# Binder variants against a HigA2-like helix-turn-helix protein

The target is a bacterial HigA2-like helix-turn-helix domain-containing protein.

Target sequence: MVRKSIDRSTAAEITRGIGNVFADLGMPDAEERQTKLRLAYALNAVIDRARLSQAAAAARLGINQPKVSALRNYKLEGFSVERLMTLLNALDQDVEIVIRKKPRSRAAARISVVAA

Starting minibinder: SNFVPDPKADQEVVKDYEGLSPPELVLFVLEFMQVMEEFMEPIAKGITDETIEKLEEIYELLKKDPYATKETKKQFKKLIKELKKAFKKYKRQ

This is the structural model for those sequences.
């Protein structure tokens, strides 16, 4: 069951303000789904900025071209969160995990991904 | 899956796009497309004409978004068309 509204989500919470669309609509594994997608988005942004072909990305990432294609199209079932973080390392991106106490104003703790 | 959309939640999710920066808009679109791909029929049963109108407005913003790839724009347009077709199928009147 999904009873979440994002019309009152603010941009300031965890720096994005939207919340988790997967959770708002009641999908299973909503936190994992959002985390993978945001890591993949960051990874694809690095590939685009470096102007890597699919073949060059495959070589740099140490995965085959069909896996690069899956990453580029956000078909992420074959990627774990841990794997996506190590792929970011392969493109010379540091991944920093910051753990903070939940603010009292928010009812539940959550996981977020923020690109610097 | 036993997922059943709540029509109010679906409408509220799409109503807040107006305050999104360009990277946030692309992330919202990517997240919503994954939901549409997996749950097209339940979503189509639970949305309204206003939901479709908002998605089309989001598409117009996405077309001009520097963070959106051509493939993302193409796929979002395709999924909106599929959602509209499914929506008409389940519309009562």
């Amino acid at each position: 069951m999904v009873r979440k509204s994002i019309d009152r989500s603010t941009a300031a919470e965890i720096t994005r303000g939207i919340g988790n669309v997967f959770a708002d609509l009641g999908m299973p594994d909503a936190e994992e789904r959002q985390t993978k997608l945001r890591l993949a988005y960051a990874l694809n942004a690095v590939i685009d900025r470096a102007r890597l072909s699919q073949a060059a990305a495959a070589a740099r990432l140490g995965i085959n071209q069909p896996k690069v294609s899956a990453l580029r199209n956000y078909k992420l079932e074959g990627f774990s969160v841990e794997r996506l973080m190590t792929l970011l390392n392969a493109l010379d991106q540091d991944v920093e995990i910051v753990i903070r106490k939940k603010p009292r104003s928010r009812a539940a703790a959550r996981i977020s991904v923020v690109a610097a | 899956s036993n997922f059943v959309p709540d029509p109010k939640a679906d409408q509220e999710v799409v109503k807040d796009y107006e305050g999104l920066s360009p990277p946030e808009l692309v992330l919202f679109v990517l997240e919503f497309m994954q939901v549409m791909e997996e749950f097209m029929e339940p979503i189509a049963k639970g949305i309204t004409d206003e939901t479709i109108e908002k998605l089309e407005e989001i598409y117009e913003l996405l077309k001009k978004d520097p963070y959106a790839t051509k493939e993302t724009k193409k796929q979002f347009k395709k999924l909106i068309k599929e959602l509209k077709k499914a929506f008409k199928k389940y519309k009562r009147q």

All structures and binding effects here are computed rather than measured, and may be mistaken.

## 1. D16E and E31L

Binder D16, in helix 1, has no stable contact with the target. Binder E31, in helix 2, lies against target V21, F22 and L37 and forms a salt bridge with R38. Predicted binding for this mutant shows a loss relative to the running best, here the starting design.

The mutant cannot be placed reliably on the target. E31L is the likelier cause, since it removes an interface carboxylate, but the two substitutions are not separated.

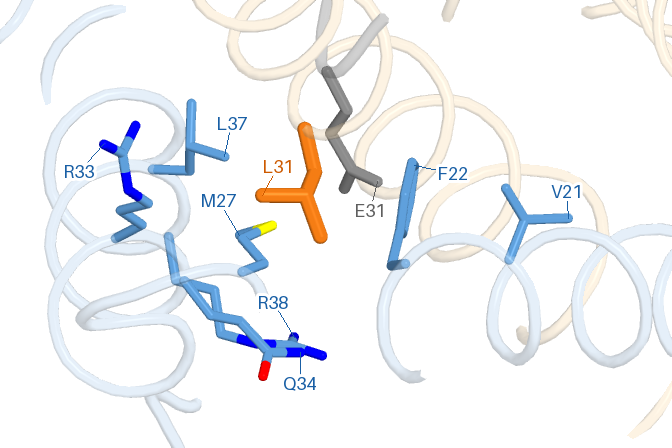
E31L near target V21, F22, L37 and R38, with the old side chain in gray, the new one in orange and target residues in blue. Here and below, any dashes link polar atoms that lie close in one sampled model; the description keeps to bonds found in a majority of the models.

## 2. Y67A

Binder Y67 sits in a loop and only grazes target Y41. For the Y67A mutant, predicted affinity stays about level with the running best.

Alanine keeps the marginal contact, so the ring probably adds little. Elsewhere, binder D16 comes near the like charge of target D24. The substitution is not kept.

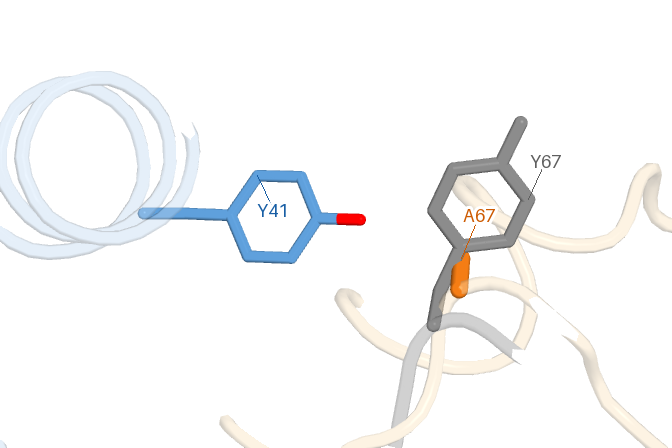
Y67A beside target Y41.

## 3. E31N

This mutant changes only binder E31, the partner of target V21, F22, L37 and R38. The modeling suggests that E31N greatly loosens binding compared with the running best.

No dependable binding geometry emerges. Asparagine is neutral and one methylene shorter than glutamate, so it may fail both to cover the hydrophobic patch and to reach the polar groups beyond it.

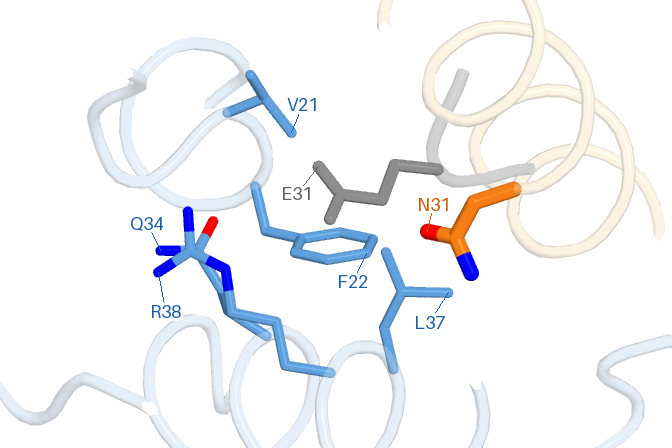
E31N among target V21, F22, Q34, L37 and R38.

## 4. D16H and Q75Y

Neither binder D16 in helix 1 nor Q75 in helix 4 touches the target consistently. When D16H and Q75Y are introduced, the predicted complex is about as tight as the running best.

Neither new ring finds a lasting partner, which probably explains the tie, although binder E24 gains contact with target I14. The starting design remains the running best.

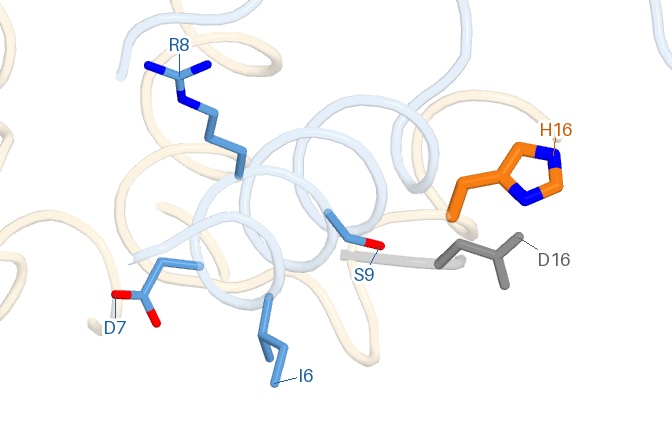
D16H with target I6, D7, R8 and S9.

## 5. D6Y and K8Y

Binder D6, in a loop, rests against target R3, while binder K8 in helix 1 has no regular partner. Relative to the running best, the double substitution is predicted to disfavor complex formation.

The mutant's placement is uncertain. Removing an acid beside an arginine may cost some electrostatic attraction, but either tyrosine could be responsible, and neither is kept.

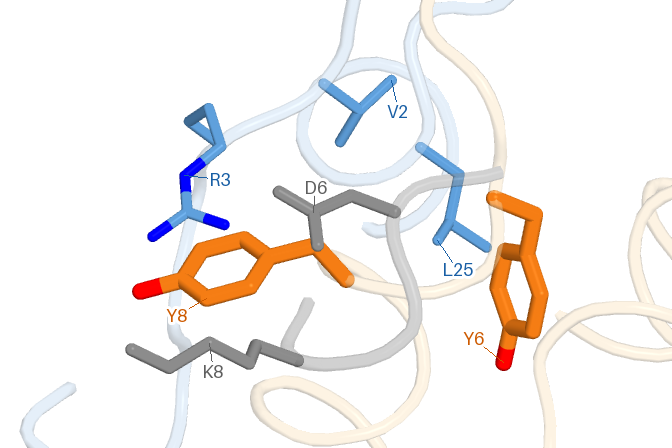
D6Y and K8Y, overlaid on the earlier design's pose, with target V2, R3 and L25.

## 6. F32D

Binder F32, in helix 2, leans on target L25. For the F32D mutant, computed affinity declines sharply from the running best.

There is no trustworthy pose to inspect. A plausible reason is that aspartate puts a charge against a hydrophobic surface, where it would shed water with no compensating partner. It is also a poor helix former.

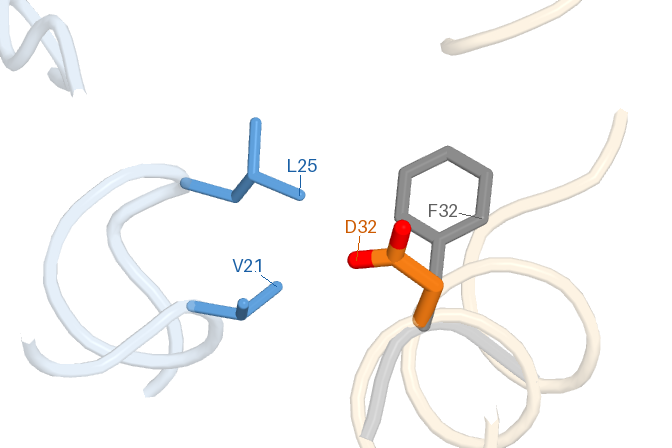
F32D, overlaid on the earlier design's pose, with target V21 and L25.

## 7. L30Y

Binder L30, in helix 2, nestles against target L37, Y41 and Y74. Predicted binding for the L30Y mutant shows a large loss relative to the running best.

The new contacts cannot be assigned with confidence. The space among these target side chains probably fits leucine but is too confined for a longer, rigid ring with a polar tip.

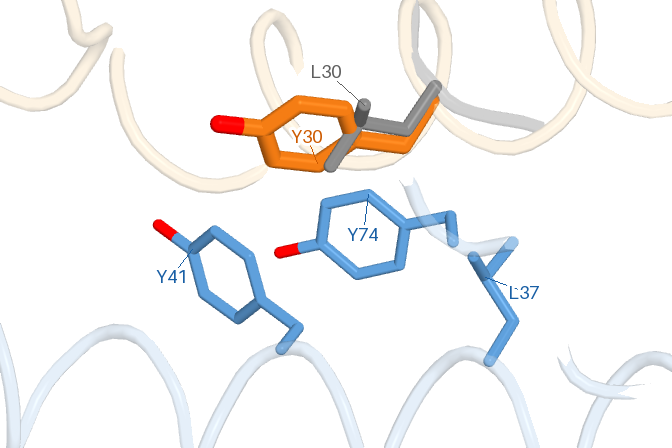
L30Y among target L37, Y41 and Y74.

## 8. L20V

Binder L20 lies in the loop before helix 2 and has no persistent target contact. For the L20V mutant, predicted affinity falls relative to the running best.

No reliable pose results, and the contacts do not explain the loss. Valine branches closer to the backbone and might change the loop's shape or its packing within the binder.

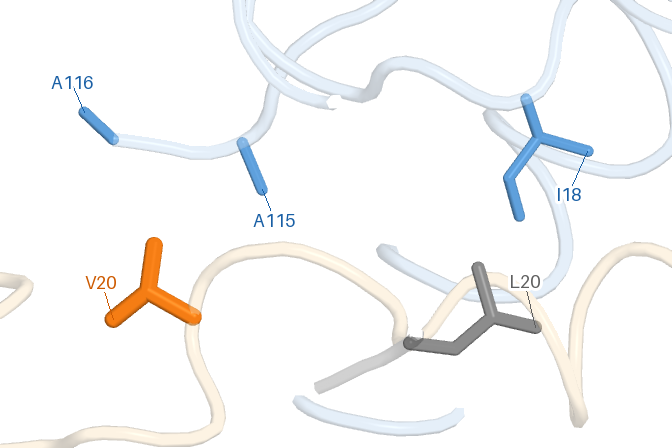
L20V, overlaid on the earlier design's pose, with target I18, A115 and A116.

## 9. E31V

Valine replaces binder E31, which spans target V21, F22 and L37 and pairs with R38. The modeling suggests that E31V binds far more loosely than the running best.

Again the complex is poorly defined. Valine is short, nonpolar and less suited to a helix. Together with the leucine and asparagine mutants, this points to a site that prefers a long side chain with a polar end. The starting design is still the running best.

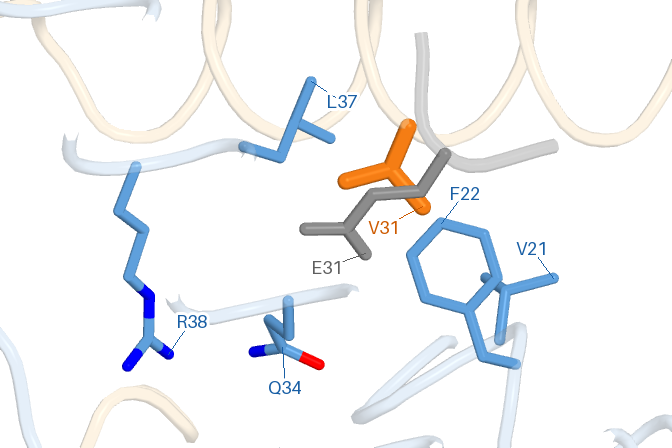
E31V among target V21, F22, Q34, L37 and R38.

## 10. D16S and P23E

Binder D16 has no stable target partner, and binder P23, early in helix 2, only brushes target Y41. When D16S and P23E are introduced, the predicted complex is tighter than the running best.

The binder shifts on the target. Its E23 now lies against target Y41 and hydrogen-bonds to it, while its S16 lightly touches target T15. The hydrogen bond is an attractive explanation, but removing the charge at position 16 or the shift itself may also help. Both substitutions are carried forward.

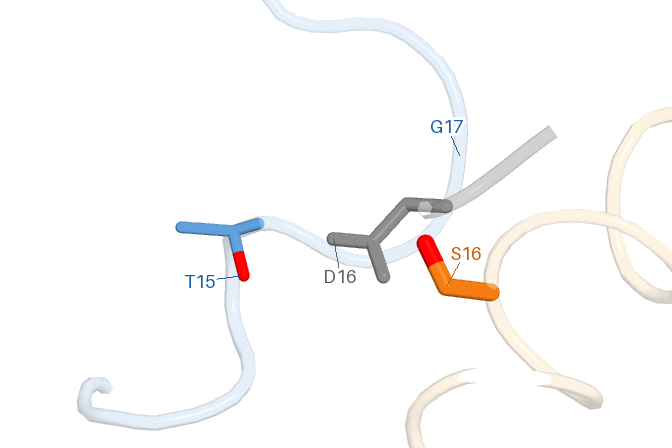
D16S with target T15 and G17, the old binder overlaid on the new pose.

## 11. L20I and E24M

In the new running best, binder L20 rests on target I18, and binder E24 in helix 2 has no consistent contact. Relative to that design, L20I with E24M is predicted to disfavor complex formation.

The pose moves: I20 only skims target I14, M24 only skims target R38, and binder F32 loses its contact with target V21. As with L20V, branching near the backbone may disturb the loop, though E24M could share the blame. Neither is kept.

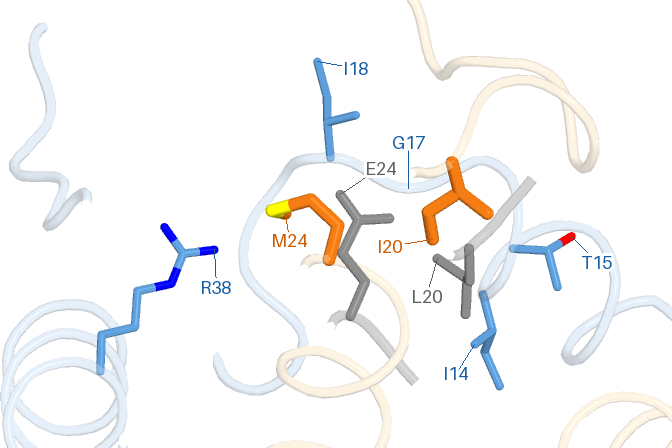
L20I and E24M with target I14, I18 and R38.

## 12. F32W

Binder F32 contacts both target V21 and L25 in the running best. For the F32W mutant, computed affinity improves.

Tryptophan holds on to target V21, and binder F3 picks up target L25. Binder E31 loses its salt bridge to target R38, so that pairing appears dispensable. A rearrangement of hydrophobic packing may be behind the gain, although the contacts do not settle it. F32W is carried forward.

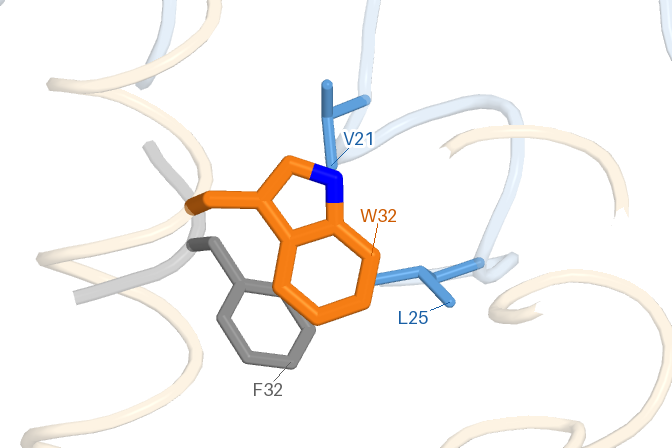
F32W beside target V21 and L25.

## 13. D10F

Binder D10, in helix 1, sits against target L25. Predicted binding for the D10F mutant shows a gain over the running best.

The ring makes only glancing contact with L25 in this model, so added packing does not explain the result. The benefit may come from removing a charge beside a hydrophobic side chain. D10F is carried forward.

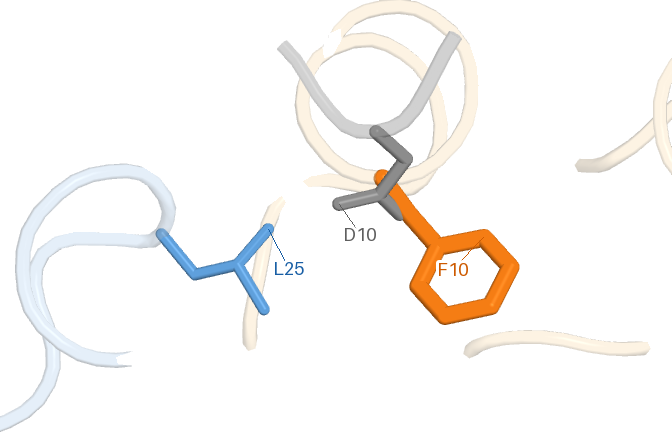
D10F beside target L25.

## 14. V13A

Binder V13, in helix 1, touches target V21 and D24. For the V13A mutant, predicted affinity stays roughly level with the running best.

Alanine retains only V21. Binder P5 and A9 settle onto target L25, while binder F28 leaves target V21, so gains and losses may cancel. V13 is retained.

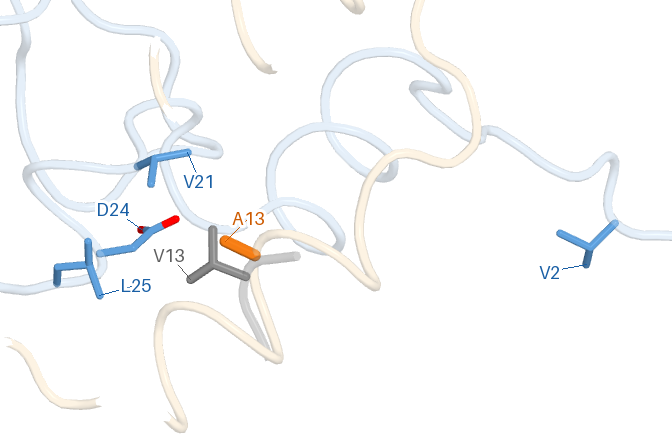
V13A with target V21, D24 and L25.

## 15. K15M

Binder K15, in helix 1, makes no lasting contact with the target. The modeled complex suggests that K15M leaves binding essentially unchanged from the running best.

Methionine finds no partner either, so its hydrophobic surface probably goes unused. The substitution is not kept.

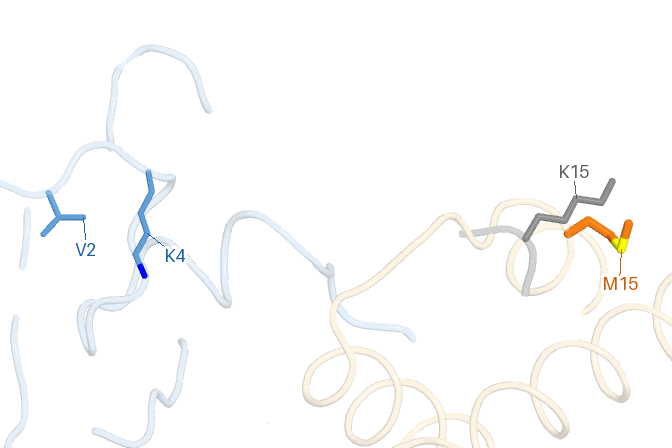
K15M with target V2 and K4.

## 16. E12N

Binder E12, also in helix 1, has no regular target partner. When E12N is introduced, the predicted complex is about as tight as the running best.

Asparagine likewise stays unengaged, suggesting that this charge matters little to the interface. E12 is retained.

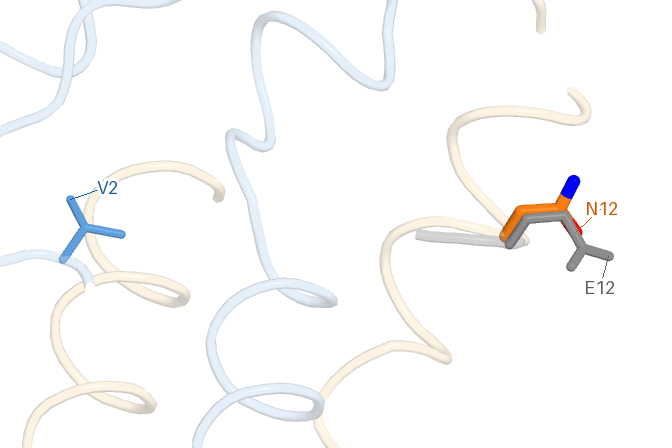
E12N with target V2.

## 17. F10Y

Binder F10 lightly touches target L25. Relative to the running best, F10Y is predicted to leave complex formation largely unaffected.

Tyrosine sits more fully against L25 without an evident benefit. This fits the idea that replacing the aspartate matters more than the exact fit of the ring. F10 is retained.

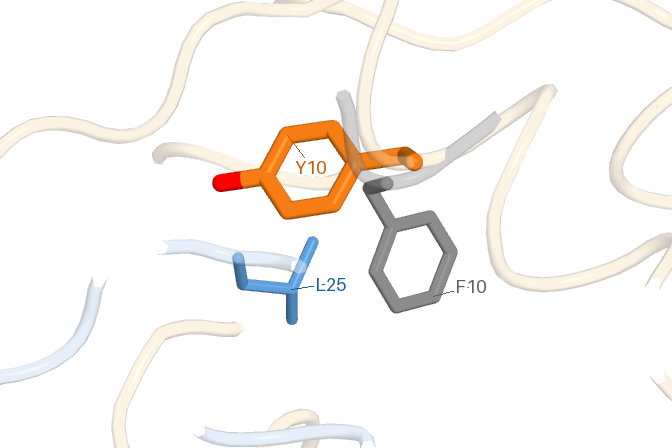
F10Y beside target L25.

## 18. W32L

Binder W32 rests on target V21. For the W32L mutant, computed affinity improves over the running best.

Leucine only grazes V21, so direct contacts do not account for the gain. A smaller side chain that favors helices may let its neighbors settle more easily. Since both tryptophan and leucine bring gains, size alone does not order the results here. W32L is kept.

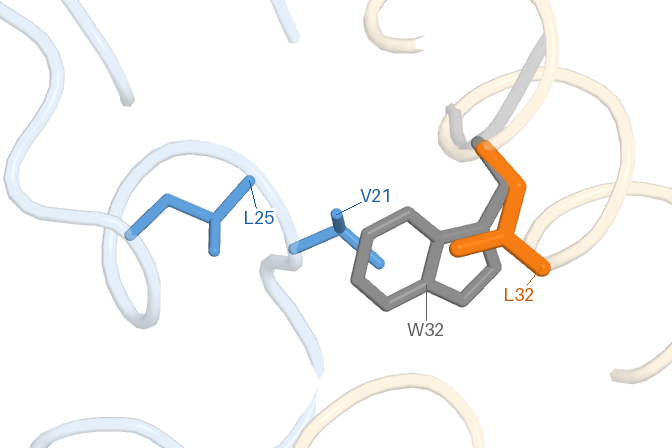
W32L beside target V21 and L25.

## The overall best design

Mutant 18 is the overall best and is predicted to bind far better than the starting design. It carries D10F, D16S, P23E and F32L, and its interface is modeled with confidence.

Final sequence: SNFVPDPKAFQEVVKSYEGLSPEELVLFVLELMQVMEEFMEPIAKGITDETIEKLEEIYELLKKDPYATKETKKQFKKLIKELKKAFKKYKRQ

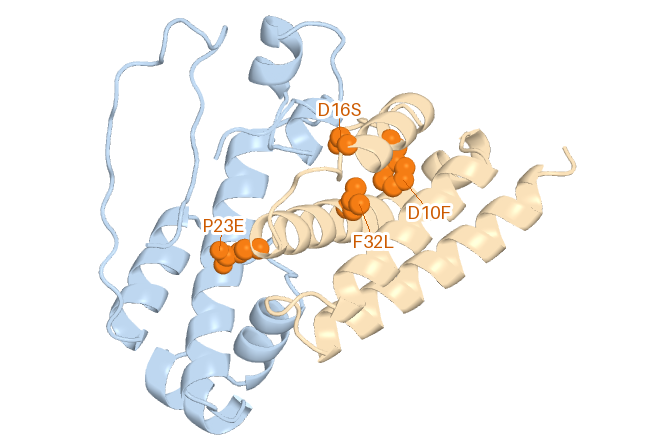
The whole final complex, with the target in pale blue, the binder in pale orange and the side chains that differ from the start as orange spheres.

## What this target wants from a binder

The predictions favor a helix that covers the target's hydrophobic surface. On binder helix 2, L27 meets target Y41, F28 meets V21, L30 meets L37 and Y74, V35 meets F22 and L25, and F39 meets M27. Of these binder positions only 30 is varied, and leucine is strongly preferred to tyrosine.

Long polar side chains complete this face. Binder E31 crosses target V21, F22 and L37 and, in the final model, hydrogen-bonds to target Q34. Every mutant replacing it fares worse, probably because reach and a polar tip both count, even without the R38 salt bridge. The binder's own Q34 lies on target F22 and L37 and hydrogen-bonds to the backbone of Y74. Binder E37 and E38 form salt bridges with target K75 and R33, respectively. These last three binder positions are untested. Binder E23 adds a hydrogen bond to target Y41 and is favored in combination with S16.

Near target V21 and L25, the predictions favor uncharged, largely hydrophobic side chains: leucine at binder position 32, and phenylalanine or tyrosine at 10. They argue against aspartate at either site and, less firmly, against valine or isoleucine in place of loop residue L20. The substitutions tried at binder positions 12, 13, 15, 67 and 75 make little predicted difference.